Reshaping a nanobody against a bacterial DUF1801 domain-containing protein

Target sequence: MQRKLDSPEAYRKAVPEHQKELFEKVRAAIFEAVPEIEEINEFGMLGYPGLANLAAQKHHVSLYVLPEILAKHKDRFPGTSCGKSCLRFKKADQADSEKLVKLLKEVRKTRLARE

Starting nanobody, numbered sequentially rather than by an antibody scheme: QVQLQESGGGLVQAGGSLRLSCAASGGDFDDYGMGWFRQAPGKEREFVAASNPGGDSTYYADSVRGRFTISRDNAKNTVYLEMNSLKPEDTAVYYCAAEDYVDDAFSNDRFYDFWGQGTQVTVSS

Structure prediction before any mutation:
């Protein structure tokens, strides 16, 4: 999704129906990993400061995370496309919630250690 | 997945022109925004130009606007940077990069996941 929207709630409502299950599954893992995380709009997507960015794209849902942590976890998500800082999910079963929470908690721990 | 290879760099006199090419393989090129970045010795990498997947929206750093033109040929999985009126300060390694298309993030290298190895452009006075 490539449009600016006024709020995270508006962004979520604009996610295409065929992607909503996958999108919300990844989003739920973010809040499970860090329950008090702030959710904002930035860069035309959802932002979670110090943790991640989340976008519904044309053919996949993209989760952007710290590249050094992503490198440690990328092999745990079979069927996904992985770049330097992004996991790309096409189907909800590729987005294993427990593995996502583990990845996200490690990102959070790493960011806090640098403070 | 996506692998990128730049070509067309070299040595050129100030005021001259070069055309850089970036060939993409191993992915669905039509789904990616494409960007050019450059890095001079001792400086941070900086944004040069970007194109949306369709090629109908293009973006430029102020320092190159009017001199450089980004274009893409989706049938050939290739993006180009035509550089005119080159200046010594354009000397750098030029990198091609691909991102999931995000309008507000086109100049932010954080969101470009796939990168080429770079091609050297040297502009002599």
């Amino acid at each position: 999704m490539q449009r600016k929207l006024d709020s995270p709630e508006a962004y979520r409502k604009a996610v295409p129906e065929h992607q909503k299950e996958l999108f919300e599954k990844v989003r739920a893992a973010i809040f499970e990993a860090v329950p008090e995380i702030e959710e904002i709009n930035e860069f035309g997507m959802l932002g979670y400061p110090g943790l991640a960015n989340l976008a519904a794209q044309k053919h996949h849902v993209s989760l952007y995370v710290l590249p050094e942590i992503l490198a440690k976890h990328k092999d745990r998500f079979p069927g996904t496309s992985c770049g330097k800082s992004c996991l790309r999910f096409k189907k909800a079963d590729q987005a294993d919630s427990e593995k996502l929470v583990k990845l996200l908690k490690e990102v959070r721990k790493t960011r806090l250690a640098r403070e | 997945q996506v692998q990128l290879q730049e070509s067309g760099g070299g040595l050129v006199q100030a005021g001259g022109s070069l055309r850089l090419s970036c060939a993409a393989s191993g992915g669905d090129f039509d789904d990616y925004g494409m960007g050019w970045f450059r890095q001079a010795p001792g400086k941070e990498r900086e944004f040069v130009a970007a194109s949306n997947p369709g090629g109908d929206s293009t973006y430029y750093a102020d320092s190159v606007r009017g001199r450089f033109t980004i274009s893409r040929d989706n049938a050939k999985n290739t993006v180009y940077l035509e550089m005119n009126s080159l200046k010594p300060e354009d000397t750098a390694v030029y990198y091609c990069a691909a991102e999931d298309y995000v309008d507000d993030a086109f100049s932010n290298d954080r969101f470009y996941d796939f990168w080429g190895q770079g091609t050297q452009v040297t502009v002599s006075s």

All structures and effects described here were computed, not measured, with each effect judged by comparing predicted interfaces.

The first step, Tyr101→Phe + Asn108→Val + Arg110→Phe in the nanobody's CDR3, was predicted to impair binding. Tyr101 had rested against the target's Gln2, Asn108 had grazed its Phe43, and Arg110 had hydrogen-bonded to its Asn53 and Ser85. The more hydrophobic variant could not be placed reliably, so its contacts offered no explanation. The starting design remained the template, the best design so far.

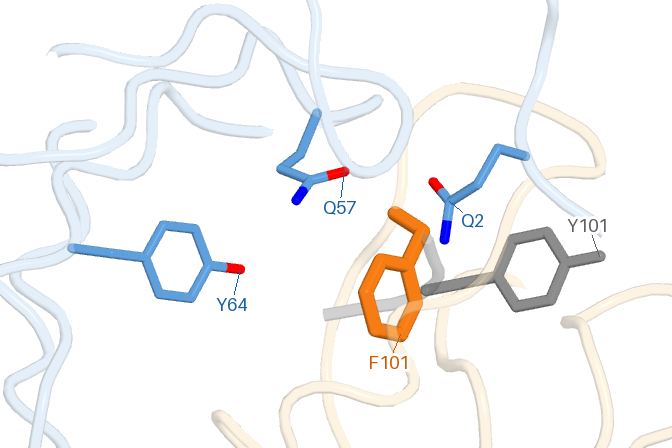
Tyr101→Phe near the target's Gln2, Gln57 and Tyr64, with the old side chain in gray, the new one in orange and target residues in blue. Throughout, dashed lines are the polar contacts of just the one model drawn; the text goes by what most predictions agree on, which may be fewer bonds.

With Asp103→Glu + Arg110→Phe, the nanobody was predicted to bind more tightly. Position 110 gave up its hydrogen bond to the target's Asn53, kept its backbone bond to Ser85, and laid its new ring against Tyr64, Val65, Pro67 and Ser85. That largely nonpolar patch plausibly suited a ring better than a charge. Glu103 only brushed the target, though its share could not be separated. Both changes entered the template.

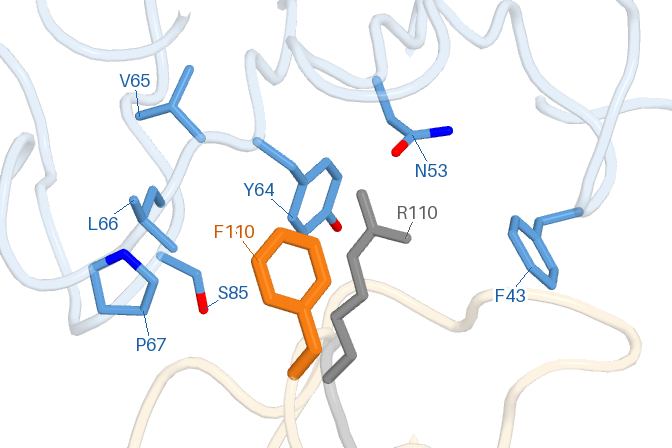
Arg110→Phe beside the target's Asn53, Tyr64, Val65, Pro67 and Ser85.

Asp113→Ala + Phe114→Ser made binding less likely, by the model. Asp113 had hydrogen-bonded to the target's backbone from Gly83 to Cys86 and formed a salt bridge with Arg88, while Phe114 lay against Gly83 and Arg88. Shrinking both CDR3 residues left the binding position uncertain, and either loss could have been responsible. The pair was dropped.

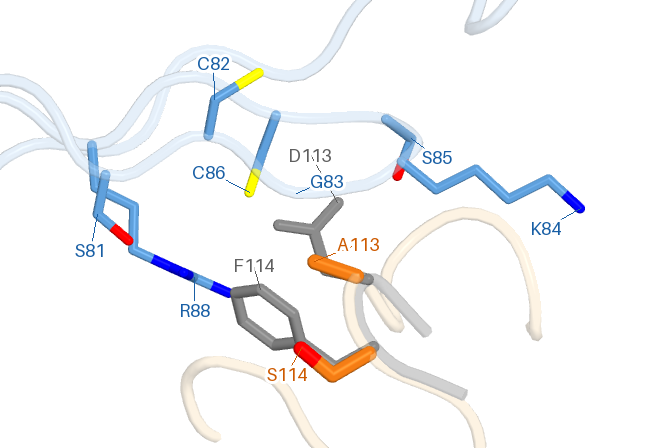
Asp113→Ala + Phe114→Ser by the target's Gly83 to Cys86 and Arg88.

Tyr101→Asn + Phe110→Tyr left predicted binding about the same. Tyr110 still lay against the target's Tyr64 and Val65 and added hydrogen bonds to their backbone, but no longer rested on Pro67. Asn101 made no lasting contact, and the nanobody's Val102 slipped off the target's Phe43. Gains and losses may have cancelled, and the template stood.

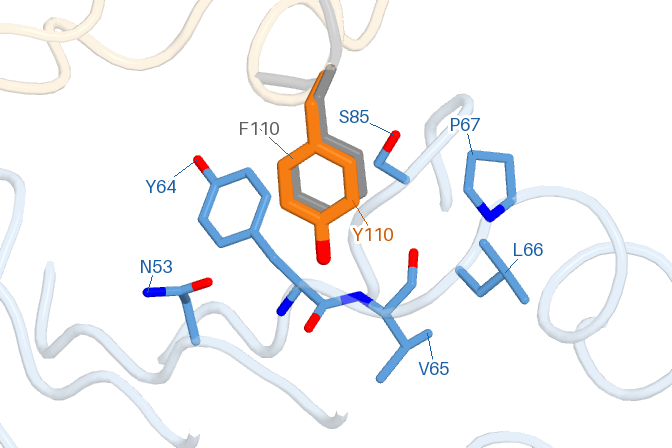
Phe110→Tyr near the target's Tyr64, Val65, Pro67 and Ser85.

For Tyr101→Phe + Asp104→Gly + Phe110→Lys, the model predicted weaker binding. The changes removed Asp104's salt bridge with the target's Lys4 and put a flexible, charged chain where the ring had met Tyr64 and Val65. Either might have hurt, but no dependable complex emerged to show which, and none of the changes was kept.

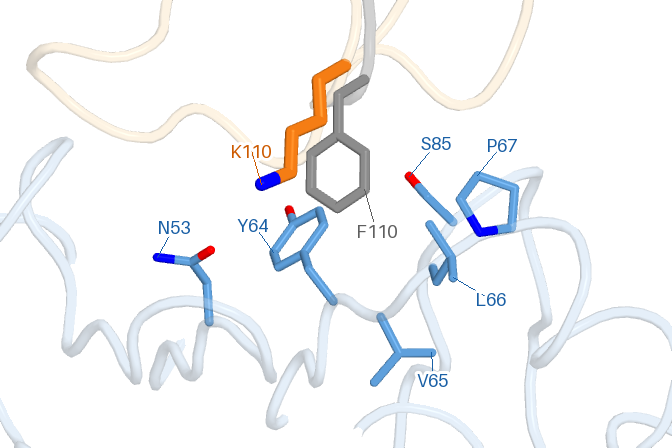
Phe110→Lys facing the target's Tyr64, Val65 and Pro67.

Asp100→Ala + Val102→Lys was also predicted to impair binding and was set aside. In CDR3, Asp100 had hydrogen-bonded to the target's His60 and Ser62 and paired with Arg88, interactions that a methyl group cannot make. Lysine brought a charge to where Val102 had touched the target's hydrophobic Phe43 and Met45. Both were plausible costs, although the variant's placement was unresolved.

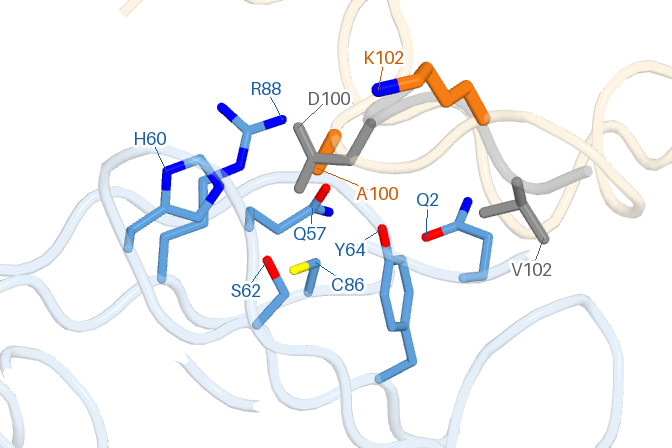
Asp100→Ala + Val102→Lys with the target's Gln57, His60, Ser62 and Arg88.

After Asp104→Trp + Phe114→His, the nanobody was much less likely to bind, by the model. A bulky indole replaced the acid that paired with the target's Lys4, and a smaller, more polar ring replaced the one against Gly83 and Arg88. Without a trustworthy structure, crowding could not be distinguished from lost contacts. The template was unchanged.

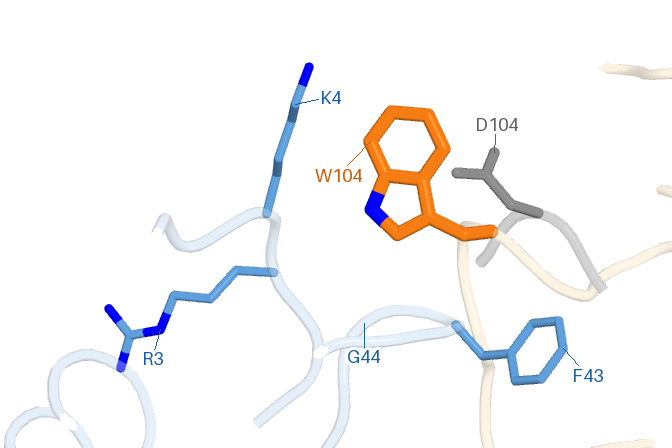
Asp104→Trp near the target's Lys4 and Phe43.

The step Asp31→Glu + Phe111→Leu gave a design predicted to bind more weakly, and it was discarded. Asp31, in CDR1, had only skimmed the target's Lys58 and His59, whereas Phe111, in CDR3, sat against Phe43, Asn53 and Tyr64. Losing a flat ring between aromatic neighbors seemed the likelier cause, though the model settled on no clear arrangement.

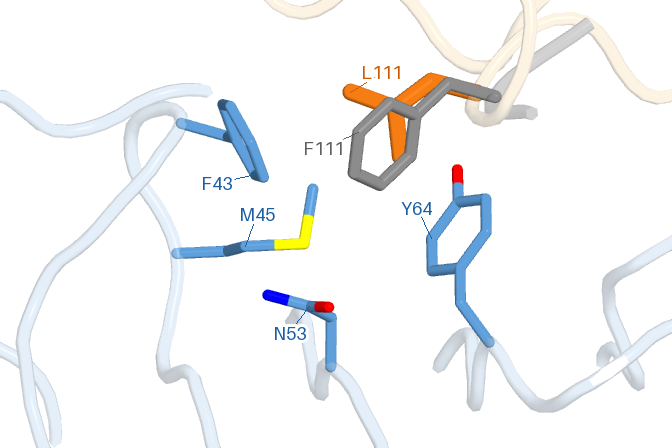
Phe111→Leu among the target's Phe43, Met45, Asn53 and Tyr64.

Glu103→Asp + Phe106→Tyr + Ser107→Val lowered the modelled likelihood of binding and was not adopted. Glu103 had lightly touched the target's Gln2, Lys4 and Phe43, and the other two CDR3 residues had no persistent contact. The contacts did not explain the result, and the variant's placement was doubtful.

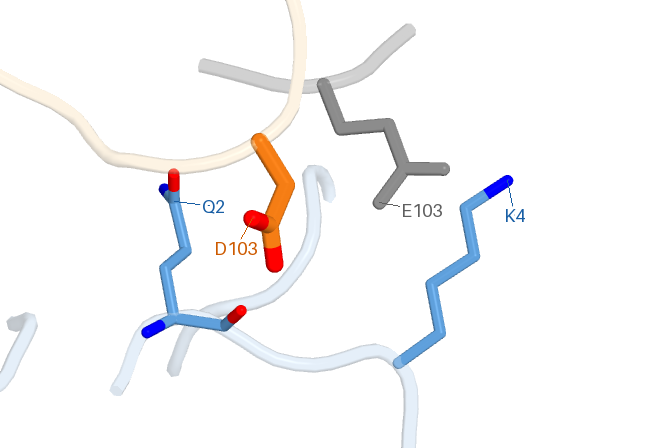
Glu103→Asp near the target's Gln2 and Lys4, overlaid on the template's pose.

Glu103→Arg + Tyr112→Ser was predicted to impair binding severely. Both original residues were peripheral, with Tyr112 just reaching the target's Ser85. Arginine might have been repelled by the target's Lys4, or the tyrosine might have supported the loop's shape, but no reliable complex was available to test either idea. Neither change was retained.

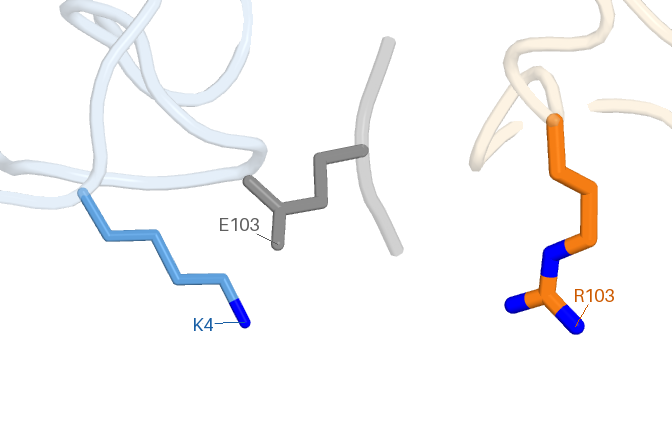
Glu103→Arg near the target's Lys4, overlaid on the template's pose.

With Glu99→Met + Asn108→Val + Asp113→Ala, the design was predicted to bind much more tightly. Val108 gained a hydrophobic contact with the target's Phe43, which Val102 left, and Met99, like the glutamate before it, had no steady contact. Ala113 lost the aspartate's salt bridge and side-chain hydrogen bonds but kept the backbone-to-backbone bond with the target's Lys84. In CDR1, Tyr32 now hydrogen-bonded to the target's Arg88, and Asp31 paired with its Lys58. Removing two acids may have reduced the cost of shedding water, although no single change could be credited. All three joined the template, showing that Asp113 was dispensable in this setting.

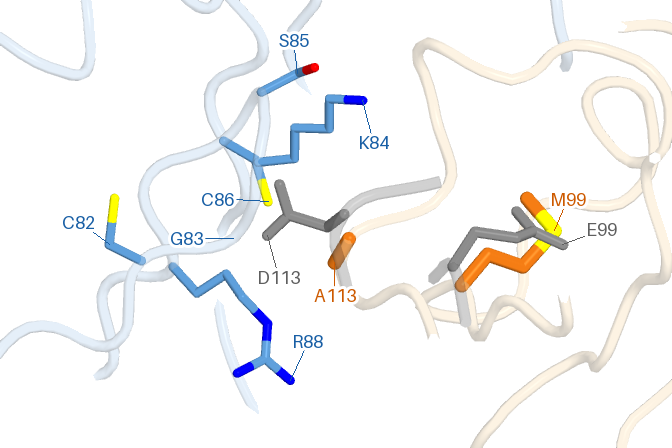
Asp113→Ala + Glu99→Met with the target's Gly83 to Cys86 and Arg88.

Tyr32→Gln + Phe110→Trp made binding far less likely, by the model, and was rejected. It removed the tyrosine that bonded to the target's Arg88 and enlarged the ring beside Tyr64 and Val65. Glutamine may have been too short or tryptophan too large; the predicted placement was too uncertain to say.

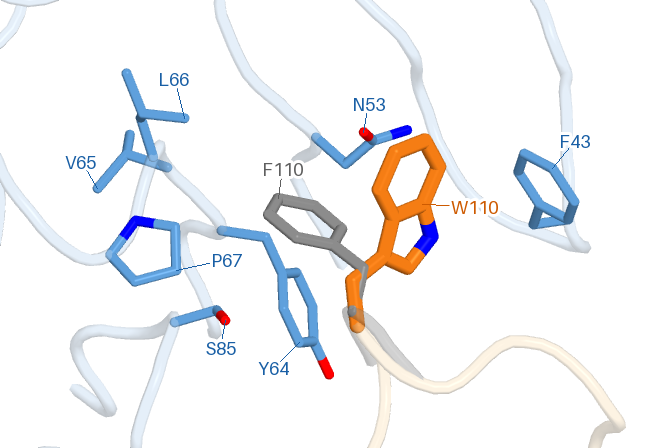
Phe110→Trp by the target's Tyr64, Val65 and Ser85, overlaid on the template's pose.

Weaker binding was predicted for Gly33→Ala + Ala113→Asp. Aspartate recovered its bonds to the target's Gly83 to Cys86 backbone and its salt bridge with Arg88. However, the nanobody's Tyr32 lost its bond to Arg88, and Asp31 lost one to the target's His59. Asp113 may have competed with Tyr32, or Ala33, which had no stable contact, may have shifted CDR1. The richer polar network at position 113 brought no net benefit, and the template kept Gly33 and Ala113.

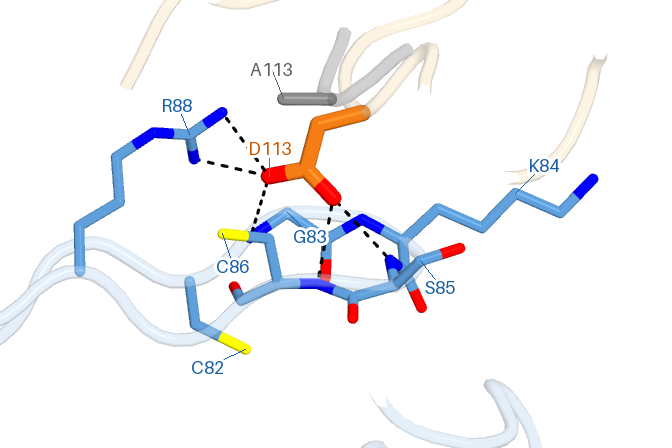
Ala113→Asp beside the target's Gly83 to Cys86 and Arg88.

Asp100→Ser + Asp104→Asn + Phe110→Leu was predicted to weaken binding greatly. It neutralized the partners of the target's Arg88 and Lys4 and removed the ring against Tyr64 and Val65. The model found no convincing complex, so these losses could not be ranked, and the template stayed as it was.

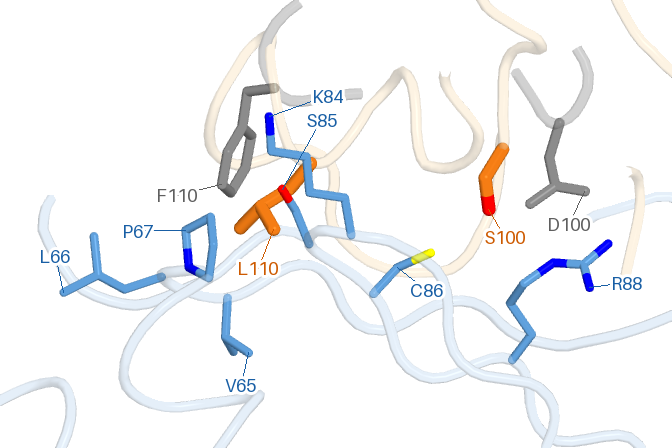
Phe110→Leu + Asp100→Ser with the target's Val65, Pro67, Ser85 and Arg88, overlaid on the template's pose.

Asp31→Tyr + Tyr101→Trp was predicted to improve binding. Position 31 exchanged a salt bridge with the target's Lys58 and a hydrogen bond to His59 for a ring resting against His59. Trp101 only grazed the target's Gln2 and Gln57, losing the tyrosine's backbone bond to Gln2. Ring contact may have been worth more than polar bonds that compete with water, but the contacts explained the gain only partly. Both changes were carried forward.

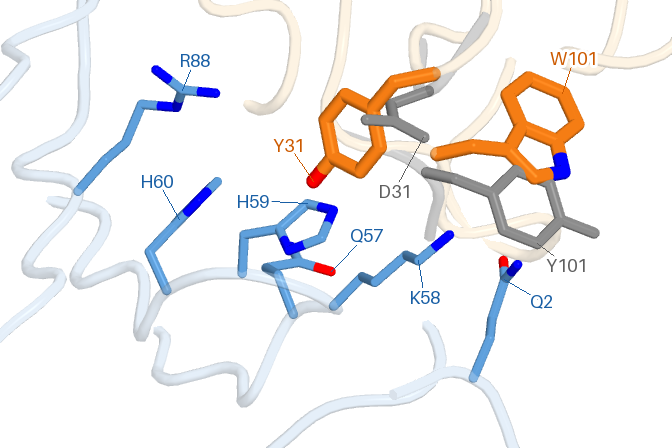
Asp31→Tyr + Tyr101→Trp near the target's Gln2, Gln57, Lys58 and His59.

Asp104→Tyr + Phe111→Tyr left the nanobody far less likely to bind, by the model. Asp104 had lain against the target's Phe43, and Phe111 among Phe43, Met45, Asn53 and Tyr64. A hydroxyl may have fitted poorly in that mostly hydrophobic site, or the ring at 104 may have crowded Phe43. With no credible structure, the cause stayed open, and the changes were dropped.

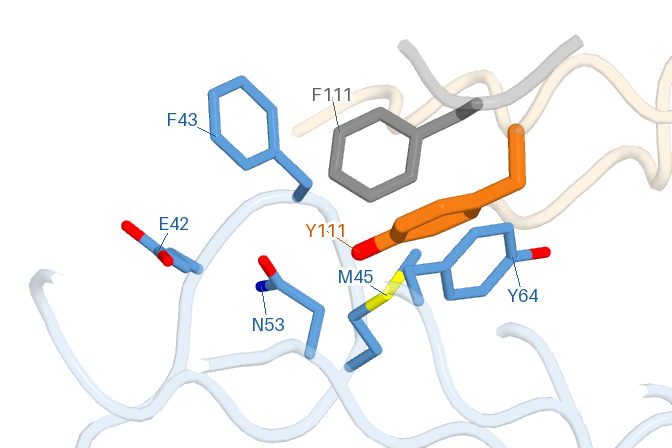
Phe111→Tyr among the target's Phe43, Met45, Asn53 and Tyr64, overlaid on the template's pose.

The best design overall carried Asp31→Tyr + Glu99→Met + Tyr101→Trp + Asp103→Glu + Asn108→Val + Arg110→Phe + Asp113→Ala. Its interface was modelled with confidence, and it was predicted to bind much more tightly than the starting nanobody.

Its sequence: QVQLQESGGGLVQAGGSLRLSCAASGGDFDYYGMGWFRQAPGKEREFVAASNPGGDSTYYADSVRGRFTISRDNAKNTVYLEMNSLKPEDTAVYYCAAMDWVEDAFSVDFFYAFWGQGTQVTVSS

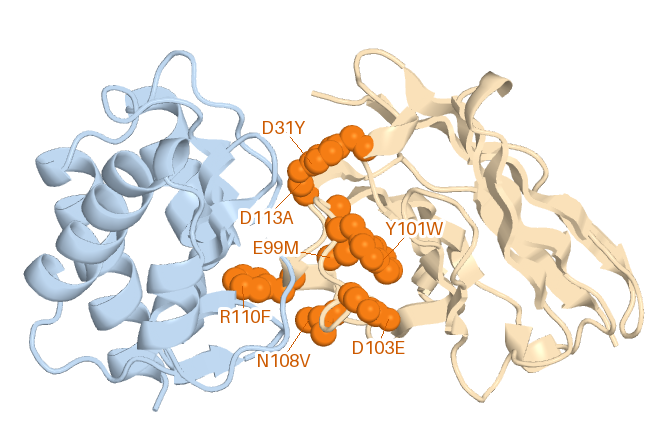
The final complex, with the target in pale blue, the nanobody in pale orange and side chains that differ from the start as orange spheres.

For this target, the predictions favor a hydrophobic CDR3 face with a few polar anchors. The nanobody's Phe111, Val102 and Val108 covered the target's Phe43 and Met45 region, and phenylalanine at 110, or perhaps tyrosine, suited Tyr64 and Val65. The target's Arg88 was met by an acid at 100, a hydrogen-bonding tyrosine at 32 and a ring at 114. A small residue at 113 sufficed for the backbone bond to the target's Lys84, and an aromatic at 31 was accommodated against its His59.

The predictions disfavored designs that replaced Asp100, Asp104, Phe111 or Phe114, put lysine, leucine or tryptophan at 110, or introduced a positive charge at 102 or 103. Because every step combined changes, these preferences are inferences about groups of residues rather than verdicts on any one.